# Design review: a nanobody against a Sphingomonas STAS domain-containing protein

Target, a STAS domain-containing protein from Sphingomonas: MSITLVTAAEDLCLPTIGLLADQLEGAIAPCGTVRLDLSAVAAPDLSVVQLVQSARVTADRRGCDFALAAPAGERLQKLLDRAGFLPCPTPEHTQFWFHGDSPQ

Starting nanobody, numbered sequentially rather than by an antibody scheme: EVQLVESGGGLVQPGGSLRLSCAASGFTISLYTMHWVRQAPGKGLEWIGRILPGGGTQYAPSLKSLVTISRDNSKNTLYLQMNSLRAEDTATYYCVRSSYREDEIDFDHWGQGTTVTVSS

All structures and binding effects described here are predicted by computation, not measured in a laboratory.

## 1. p.Gly56Arg and p.Asp106Pro

The first step changes binder Gly56 in CDR2 to arginine and Asp106 in CDR3 to proline. What the old residues touch is unknown, because the starting design cannot be placed reliably on the target. After these changes, the binder is predicted to hold on more tightly than the starting design does, and it becomes the working design.

Arg56 hydrogen-bonds to the backbone of target Asp60, while Pro106 just grazes target Ile3. Arginine offers reach that glycine lacks, and proline may stiffen CDR3, but the gain cannot be assigned to either alone.

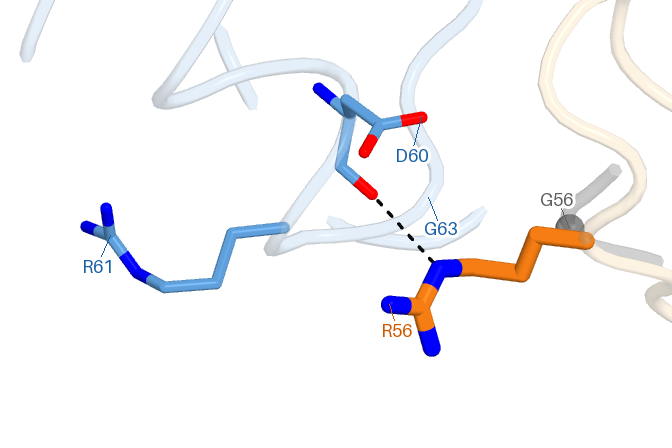
The p.Gly56Arg change, with the old residue in gray, the new in orange, and target Asp60, Arg61 and Gly63 in blue. These views use one predicted model apiece and draw its polar contacts as dashes; the description keeps to bonds found in a majority of the models.

## 2. p.Phe107Leu

Binder Phe107 in CDR3, which has no consistent contact with the target, becomes leucine. Computed for this change: weaker binding than the working design.

The variant has no dependable binding position, and direct contacts do not explain the loss. The aromatic ring may support the shape of CDR3. Phe107 stays.

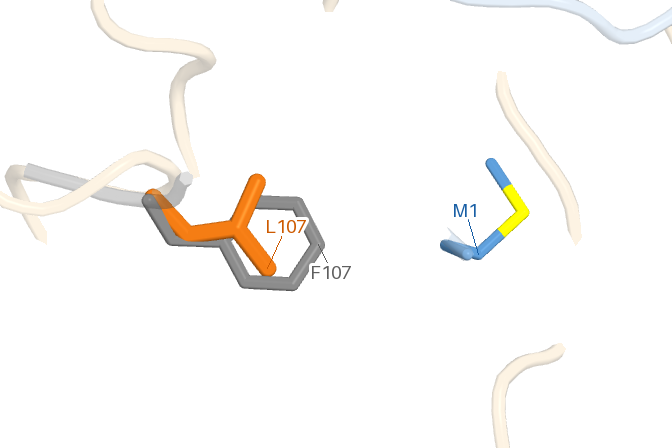
The p.Phe107Leu change, shown with target Met1.

## 3. p.Leu52Ser

Serine replaces binder Leu52, a CDR2 residue that rests against target Gly63, Cys64 and Asp65. The modelled complex with this variant binds far less tightly than that of the working design.

No clear arrangement of the two chains emerges. Leucine probably supplies a nonpolar surface where the target's loop runs into a strand, and a small, polar serine would leave that patch uncovered. Leu52 is kept.

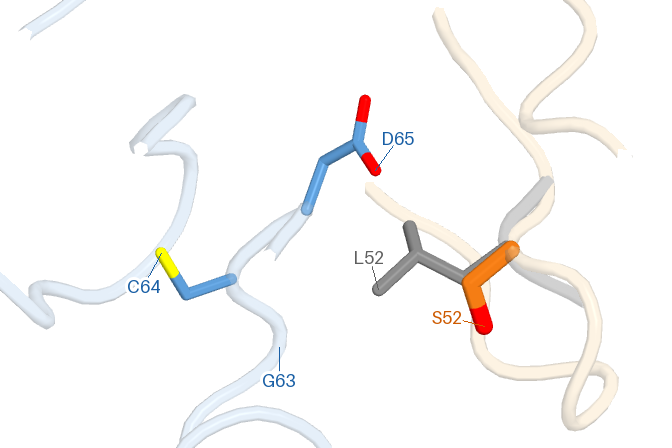
The p.Leu52Ser variant overlaid on the working design's pose, with target Gly63, Cys64 and Asp65.

## 4. p.Thr33Asp

Binder Thr33 in CDR1 lies against target Asp65 and hydrogen-bonds to it. This step makes it aspartate. Predicted status of the change: affinity greatly diminished versus the working design.

The new contacts cannot be read with confidence, but the chemistry suggests a cause. Aspartate removes a hydroxyl donor and would set one negative charge beside another. The working design keeps threonine.

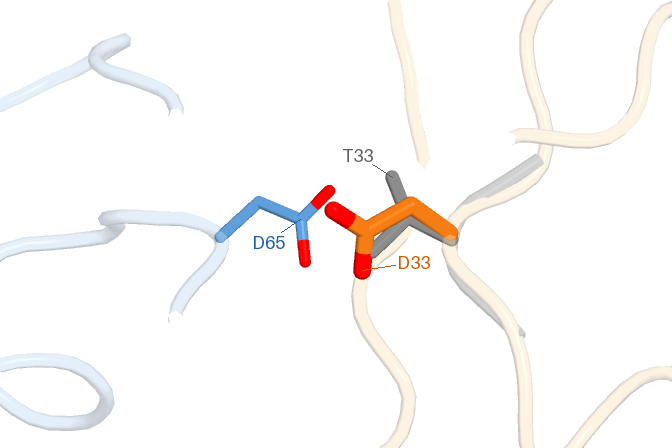
The p.Thr33Asp variant overlaid on the working design's pose, with target Asp65.

## 5. p.Arg50Asn and p.Leu52Tyr

Two CDR2 residues change together, Arg50 to asparagine and Leu52 to tyrosine. Binder Arg50 touches target Cys31 and hydrogen-bonds to target Thr33 and the backbone of target Gly32 and Gly63. Leu52 covers target Gly63 through Asp65. As a result of the pair, much of the predicted affinity is lost.

The variant finds no convincing fit. Asparagine may be too short to bridge the target loops as arginine does, and tyrosine may crowd the space leucine fills. Their effects cannot be separated, and neither is carried forward.

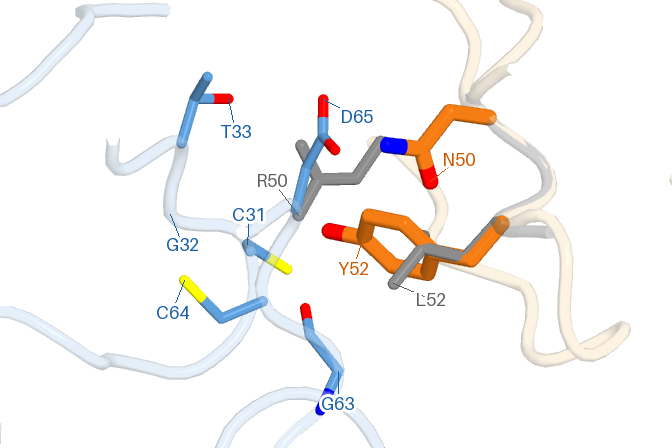
The p.Arg50Asn and p.Leu52Tyr variant overlaid on the working design's pose, with target Cys31 to Thr33 and Gly63 to Asp65.

## 6. p.Leu31Gln

Binder Leu31 in CDR1 sits against Pro91, Glu92 and Gln95 on a target helix. Consider glutamine in its place. Relative to the working design, the expected affinity is sharply lowered.

Where the variant would sit is uncertain. Leucine likely suits the proline ring and the carbon stems of the neighboring side chains, whereas an amide is costly to bury without hydrogen-bond partners. Leu31 remains.

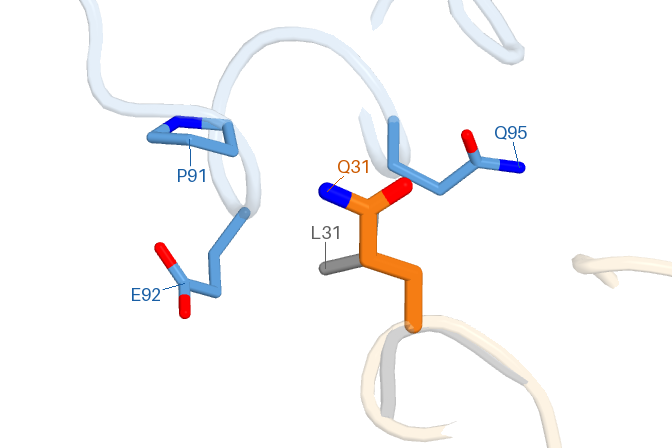
The p.Leu31Gln variant overlaid on the working design's pose, with target Pro91, Glu92 and Gln95.

## 7. p.Tyr100Arg

Arginine replaces binder Tyr100 in CDR3. The tyrosine lies against target Ala67, Gln95 and His99, and its backbone hydrogen-bonds to target Arg35. After the change, the binder is predicted to hold on far more loosely than the working design does.

No trustworthy complex results. A flexible, charged chain is probably a poor substitute for the ring's packing surface, and it may also be repelled by target Arg35. The change is dropped.

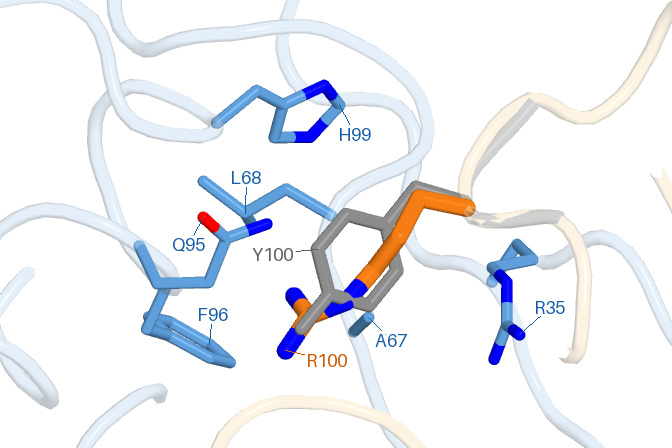
The p.Tyr100Arg change among target Arg35, Ala67, Leu68, Gln95, Phe96 and His99.

## 8. p.Gln58Asn

Binder Gln58 in CDR2 touches target Cys31 and Gly63 and hydrogen-bonds to the latter's backbone. Asparagine carries the same amide on a shorter chain. Computed for this change: essentially unaltered binding.

Asn58 still touches Cys31 but no longer reaches Gly63, against which binder Arg56 now settles. Either the lost hydrogen bond contributes little or the new contact offsets it. The working design retains Gln58.

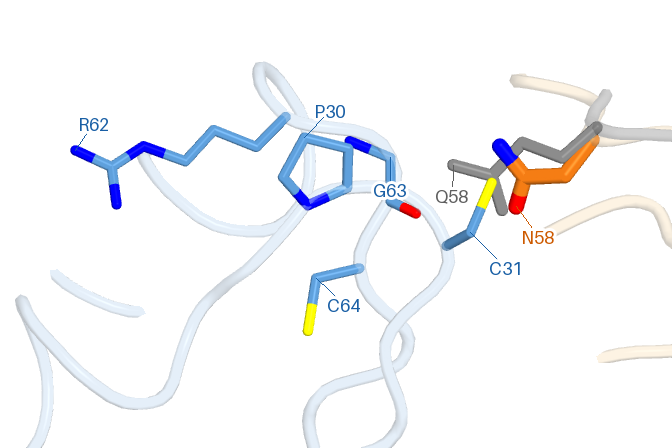
The p.Gln58Asn change near target Pro30, Cys31, Arg62, Gly63 and Cys64.

## 9. p.His35Lys

Binder His35 in CDR1, which only brushes target Met1, becomes lysine. The modelled complex with this variant binds less tightly than that of the working design.

Its geometry is unresolved, and so faint an original contact hardly explains the result. This position usually points into a crowded region beneath the antibody loops, where a long, charged side chain may fit poorly. His35 stays.

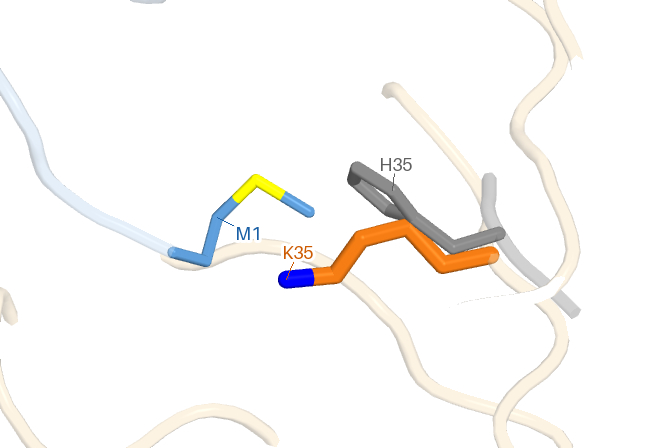
The p.His35Lys change, shown with target Met1.

## 10. p.Thr33Tyr

Tyrosine replaces binder Thr33, the CDR1 residue that touches and hydrogen-bonds to target Asp65. Predicted status of the change: affinity severely diminished versus the working design.

The variant lacks a credible docked position. Tyrosine keeps a hydroxyl but holds it at the far end of a bulky ring. Together with the aspartate result, this suggests a need for a small, uncharged donor, and threonine is kept.

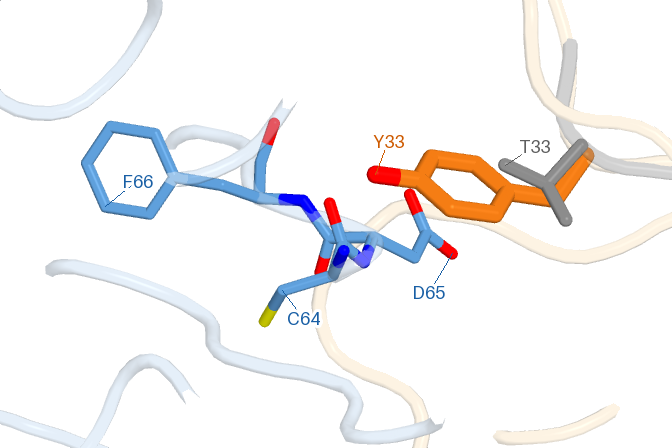
The p.Thr33Tyr variant overlaid on the working design's pose, with target Cys64, Asp65 and Phe66.

## 11. p.Tyr100Trp and p.Phe107Met

In CDR3, binder Tyr100 becomes tryptophan and Phe107 becomes methionine. Tyr100 contacts target Arg35, Ala67, Gln95 and His99, while Phe107 has no lasting target partner. As a result of the two changes, a large part of the computed affinity is lost.

No new contacts can be assigned. Tryptophan may be too large for the site, and methionine removes the ring at position 107, as leucine does in step 2. Either or both could be responsible, and both are set aside.

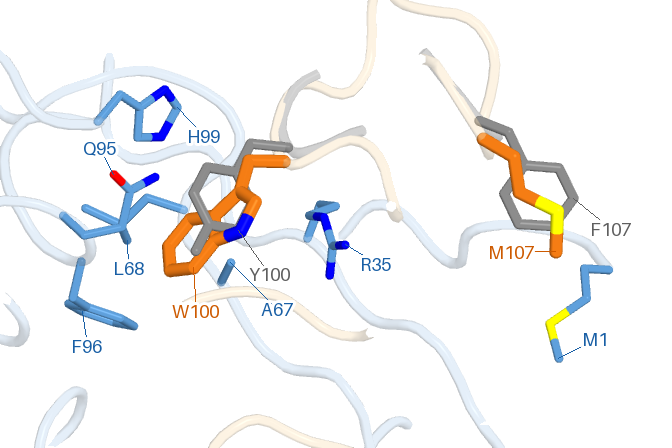
The p.Tyr100Trp and p.Phe107Met changes with target Met1, Arg35, Ala67, Leu68, Gln95, Phe96 and His99.

## 12. p.Arg56Trp

Binder Arg56 in CDR2 hydrogen-bonds to the backbone of Asp60 in a target helix. Consider tryptophan here. Relative to the working design, the predicted affinity is lowered.

The binder's placement becomes doubtful. Arginine's flexible chain and donor-rich tip probably reach a backbone carbonyl more readily than a rigid indole can. Arg56 is retained.

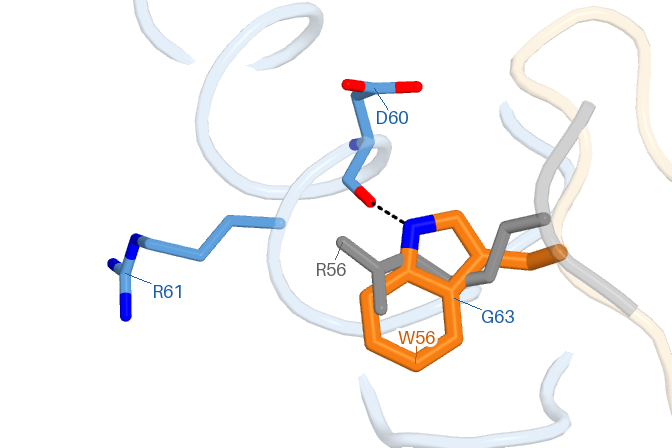
The p.Arg56Trp change beside target Asp60, Arg61 and Gly63.

## 13. p.Pro106Leu

Leucine replaces binder Pro106 in CDR3, which makes only glancing contact with target Ile3. After the change, the binder is expected to hold on much more loosely than the working design does.

The variant has no well-defined bound position, and that marginal contact cannot account for so large an effect. Proline more likely matters because it restricts the backbone and helps shape CDR3. Pro106 stays.

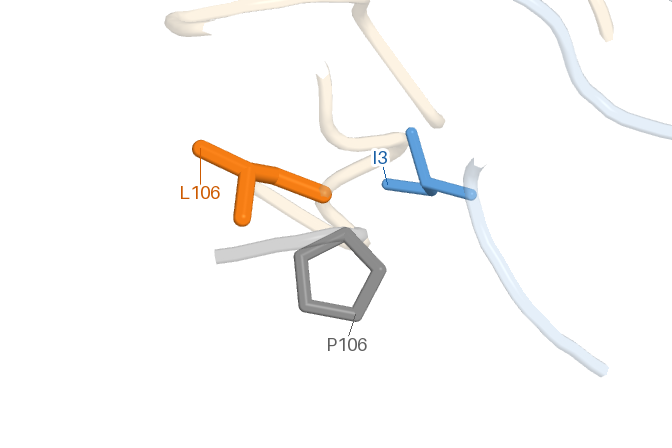
The p.Pro106Leu variant overlaid on the working design's pose, with target Ile3.

## 14. p.Thr33Tyr and p.Arg56Asp

Binder Thr33 in CDR1 becomes tyrosine, and Arg56 in CDR2 becomes aspartate. The old residues hydrogen-bond to target Asp65 and the backbone of target Asp60, respectively. Computed for the pair: far weaker binding.

The interface cannot be described reliably. Aspartate's side chain cannot donate to a carbonyl, but p.Thr33Tyr alone already gives a large predicted loss, so the cost of Asp56 is unknown. Neither is adopted.

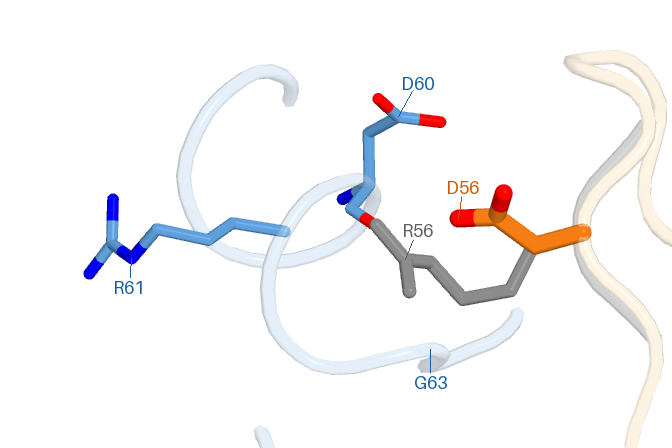
The p.Arg56Asp change, with the variant overlaid on the working design's pose beside target Asp60, Arg61 and Gly63.

## 15. p.Tyr32Leu

Binder Tyr32 in CDR1, which leans on target Gln95 and hydrogen-bonds to it, becomes leucine. The modelled complex with this variant binds more tightly than that of the working design, and the change is carried forward.

Leu32 still lies against Gln95, while binder Tyr100 switches from packing against that glutamine to hydrogen-bonding with it. Binder Gln58 loses its packing against target Gly63. The smaller leucine may let CDR1 and CDR3 fit better around Gln95, which keeps a polar partner.

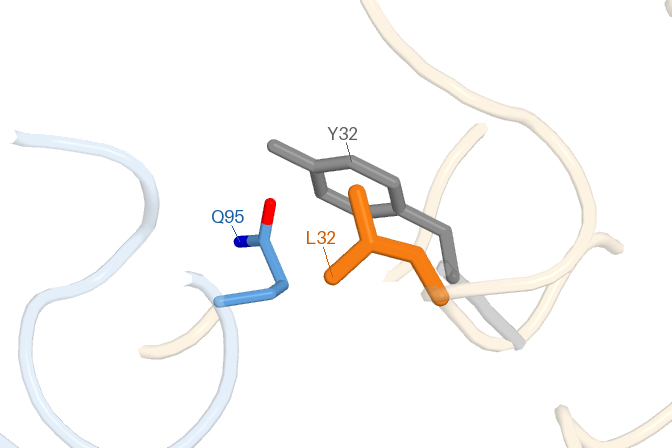
The p.Tyr32Leu change beside target Gln95.

## 16. p.Tyr100Leu

Binder Tyr100 now rests on target Ala67 and His99 and hydrogen-bonds to target Gln95. This step substitutes leucine. Predicted status of the change: affinity diminished versus the working design.

Leu100 keeps the contact with His99 but loses Ala67 and Gln95. Nonpolar character alone seems insufficient, probably because a short, branched chain cannot span the site as a flat ring does. Tyr100 stays.

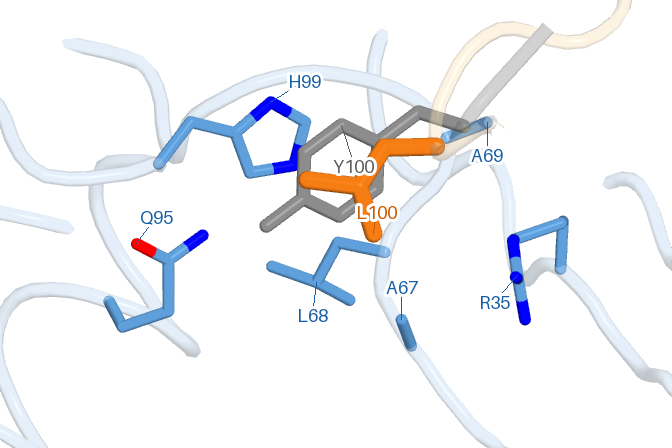
The p.Tyr100Leu change among target Arg35, Ala67, Leu68, Ala69, Gln95 and His99.

## 17. p.Tyr100Pro

Proline takes the place of binder Tyr100, the CDR3 partner of target Ala67, Gln95 and His99. As a result, a great deal of predicted affinity is lost.

The variant adopts no clear position on the target. Proline lacks the aromatic ring's reach and also constrains the backbone, which may distort the loop and explain why it fares worse than leucine. The working design is unchanged.

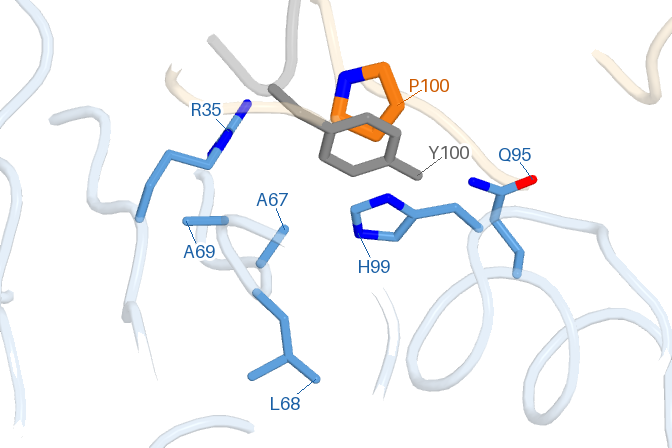
The p.Tyr100Pro change among target Arg35, Ala67, Leu68, Ala69, Gln95 and His99.

## 18. p.Ile105Gly

Binder Ile105 in CDR3 makes no persistent contact with the target. Consider glycine, which removes the side chain altogether. Relative to the working design, the computed affinity is raised, and this variant becomes the working design.

Gly105 only skims target Ile3, but binder Glu102 now packs against that residue. The benefit is probably indirect: less bulk and a freer backbone next to Pro106 may let the loop settle closer to the target's N-terminus.

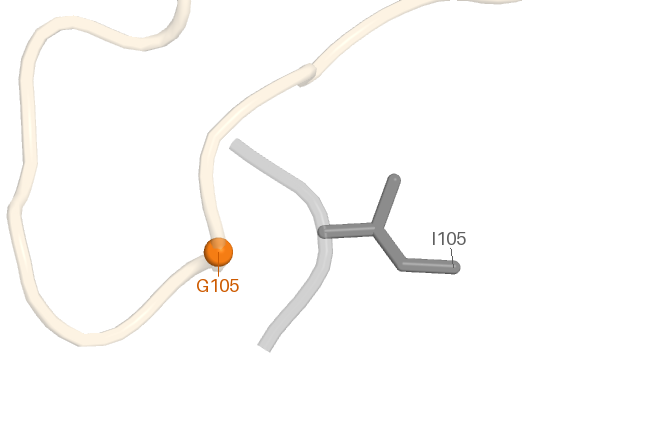
The p.Ile105Gly change, with no target residue near enough to be drawn.

## 19. p.Tyr100Phe

Phenylalanine removes just the hydroxyl from binder Tyr100, which touches target Ala67 and His99 and hydrogen-bonds to target Gln95. After the change, the binder is predicted to hold on about as tightly as the working design does.

Phe100 keeps the packing against Ala67 and His99 and gives up the hydrogen bond. Alongside the other substitutions here, this suggests that the six-membered ring matters more than the hydroxyl. Tyr100 is retained.

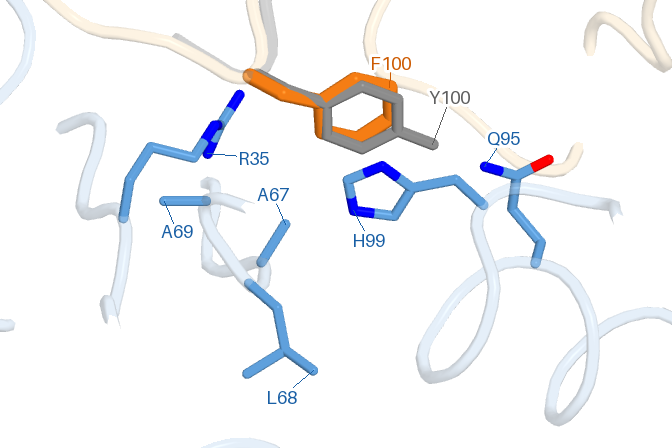
The p.Tyr100Phe change among target Arg35, Ala67, Leu68, Ala69, Gln95 and His99.

## The final design

The best design of the series is that of step 18, carrying p.Tyr32Leu, p.Gly56Arg, p.Ile105Gly and p.Asp106Pro. It is predicted to bind far more tightly than the starting design, with moderate confidence in the modelled interface.

Final sequence: EVQLVESGGGLVQPGGSLRLSCAASGFTISLLTMHWVRQAPGKGLEWIGRILPGGRTQYAPSLKSLVTISRDNSKNTLYLQMNSLRAEDTATYYCVRSSYREDEGPFDHWGQGTTVTVSS

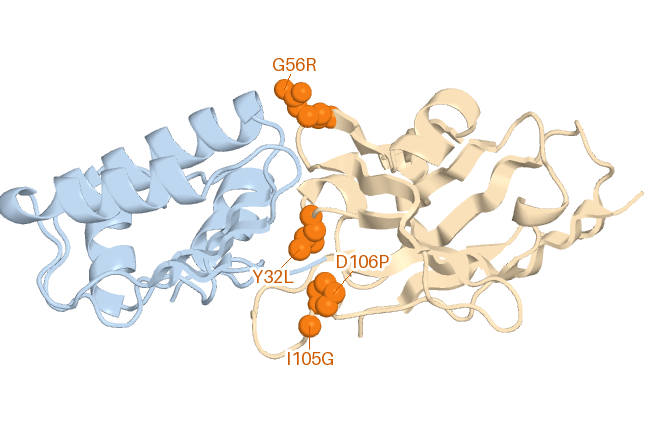
The whole final complex, with the target in pale blue, the binder in pale orange and the side chains that differ from the start as orange spheres.

## What this target wants from a binder

In CDR1, the predictions favor leucines at 31 and 32 against the target helix bearing Gln95, and a small hydroxyl side chain at 33 facing target Asp65, which binder Ser98 also hydrogen-bonds to. In CDR2, they favor a medium-sized nonpolar residue at 52, flanked by arginines that reach the target's backbone: Arg50 to Gly32 and Gly63, and Arg56 to Asp60 and Arg61. The case for Arg50 rests mainly on its contacts, since it is never changed alone. Position 58 accepts either amide.

In CDR3, the predictions favor tyrosine or phenylalanine at 100, against target Ala67 and His99. They also favor Gly105, Pro106 and Phe107, probably for the loop shape these support. In the final model, binder His35, Phe107 and framework Trp47 gather around target Met1, while binder Glu102 meets target Ile3.

The predictions argue against polar replacements for binder Leu31 and Leu52, an acidic or bulky residue at 33, lysine at 35 and tryptophan at 56. They also disfavor giving up the proline at 106 or the aromatic rings at 100 and 107.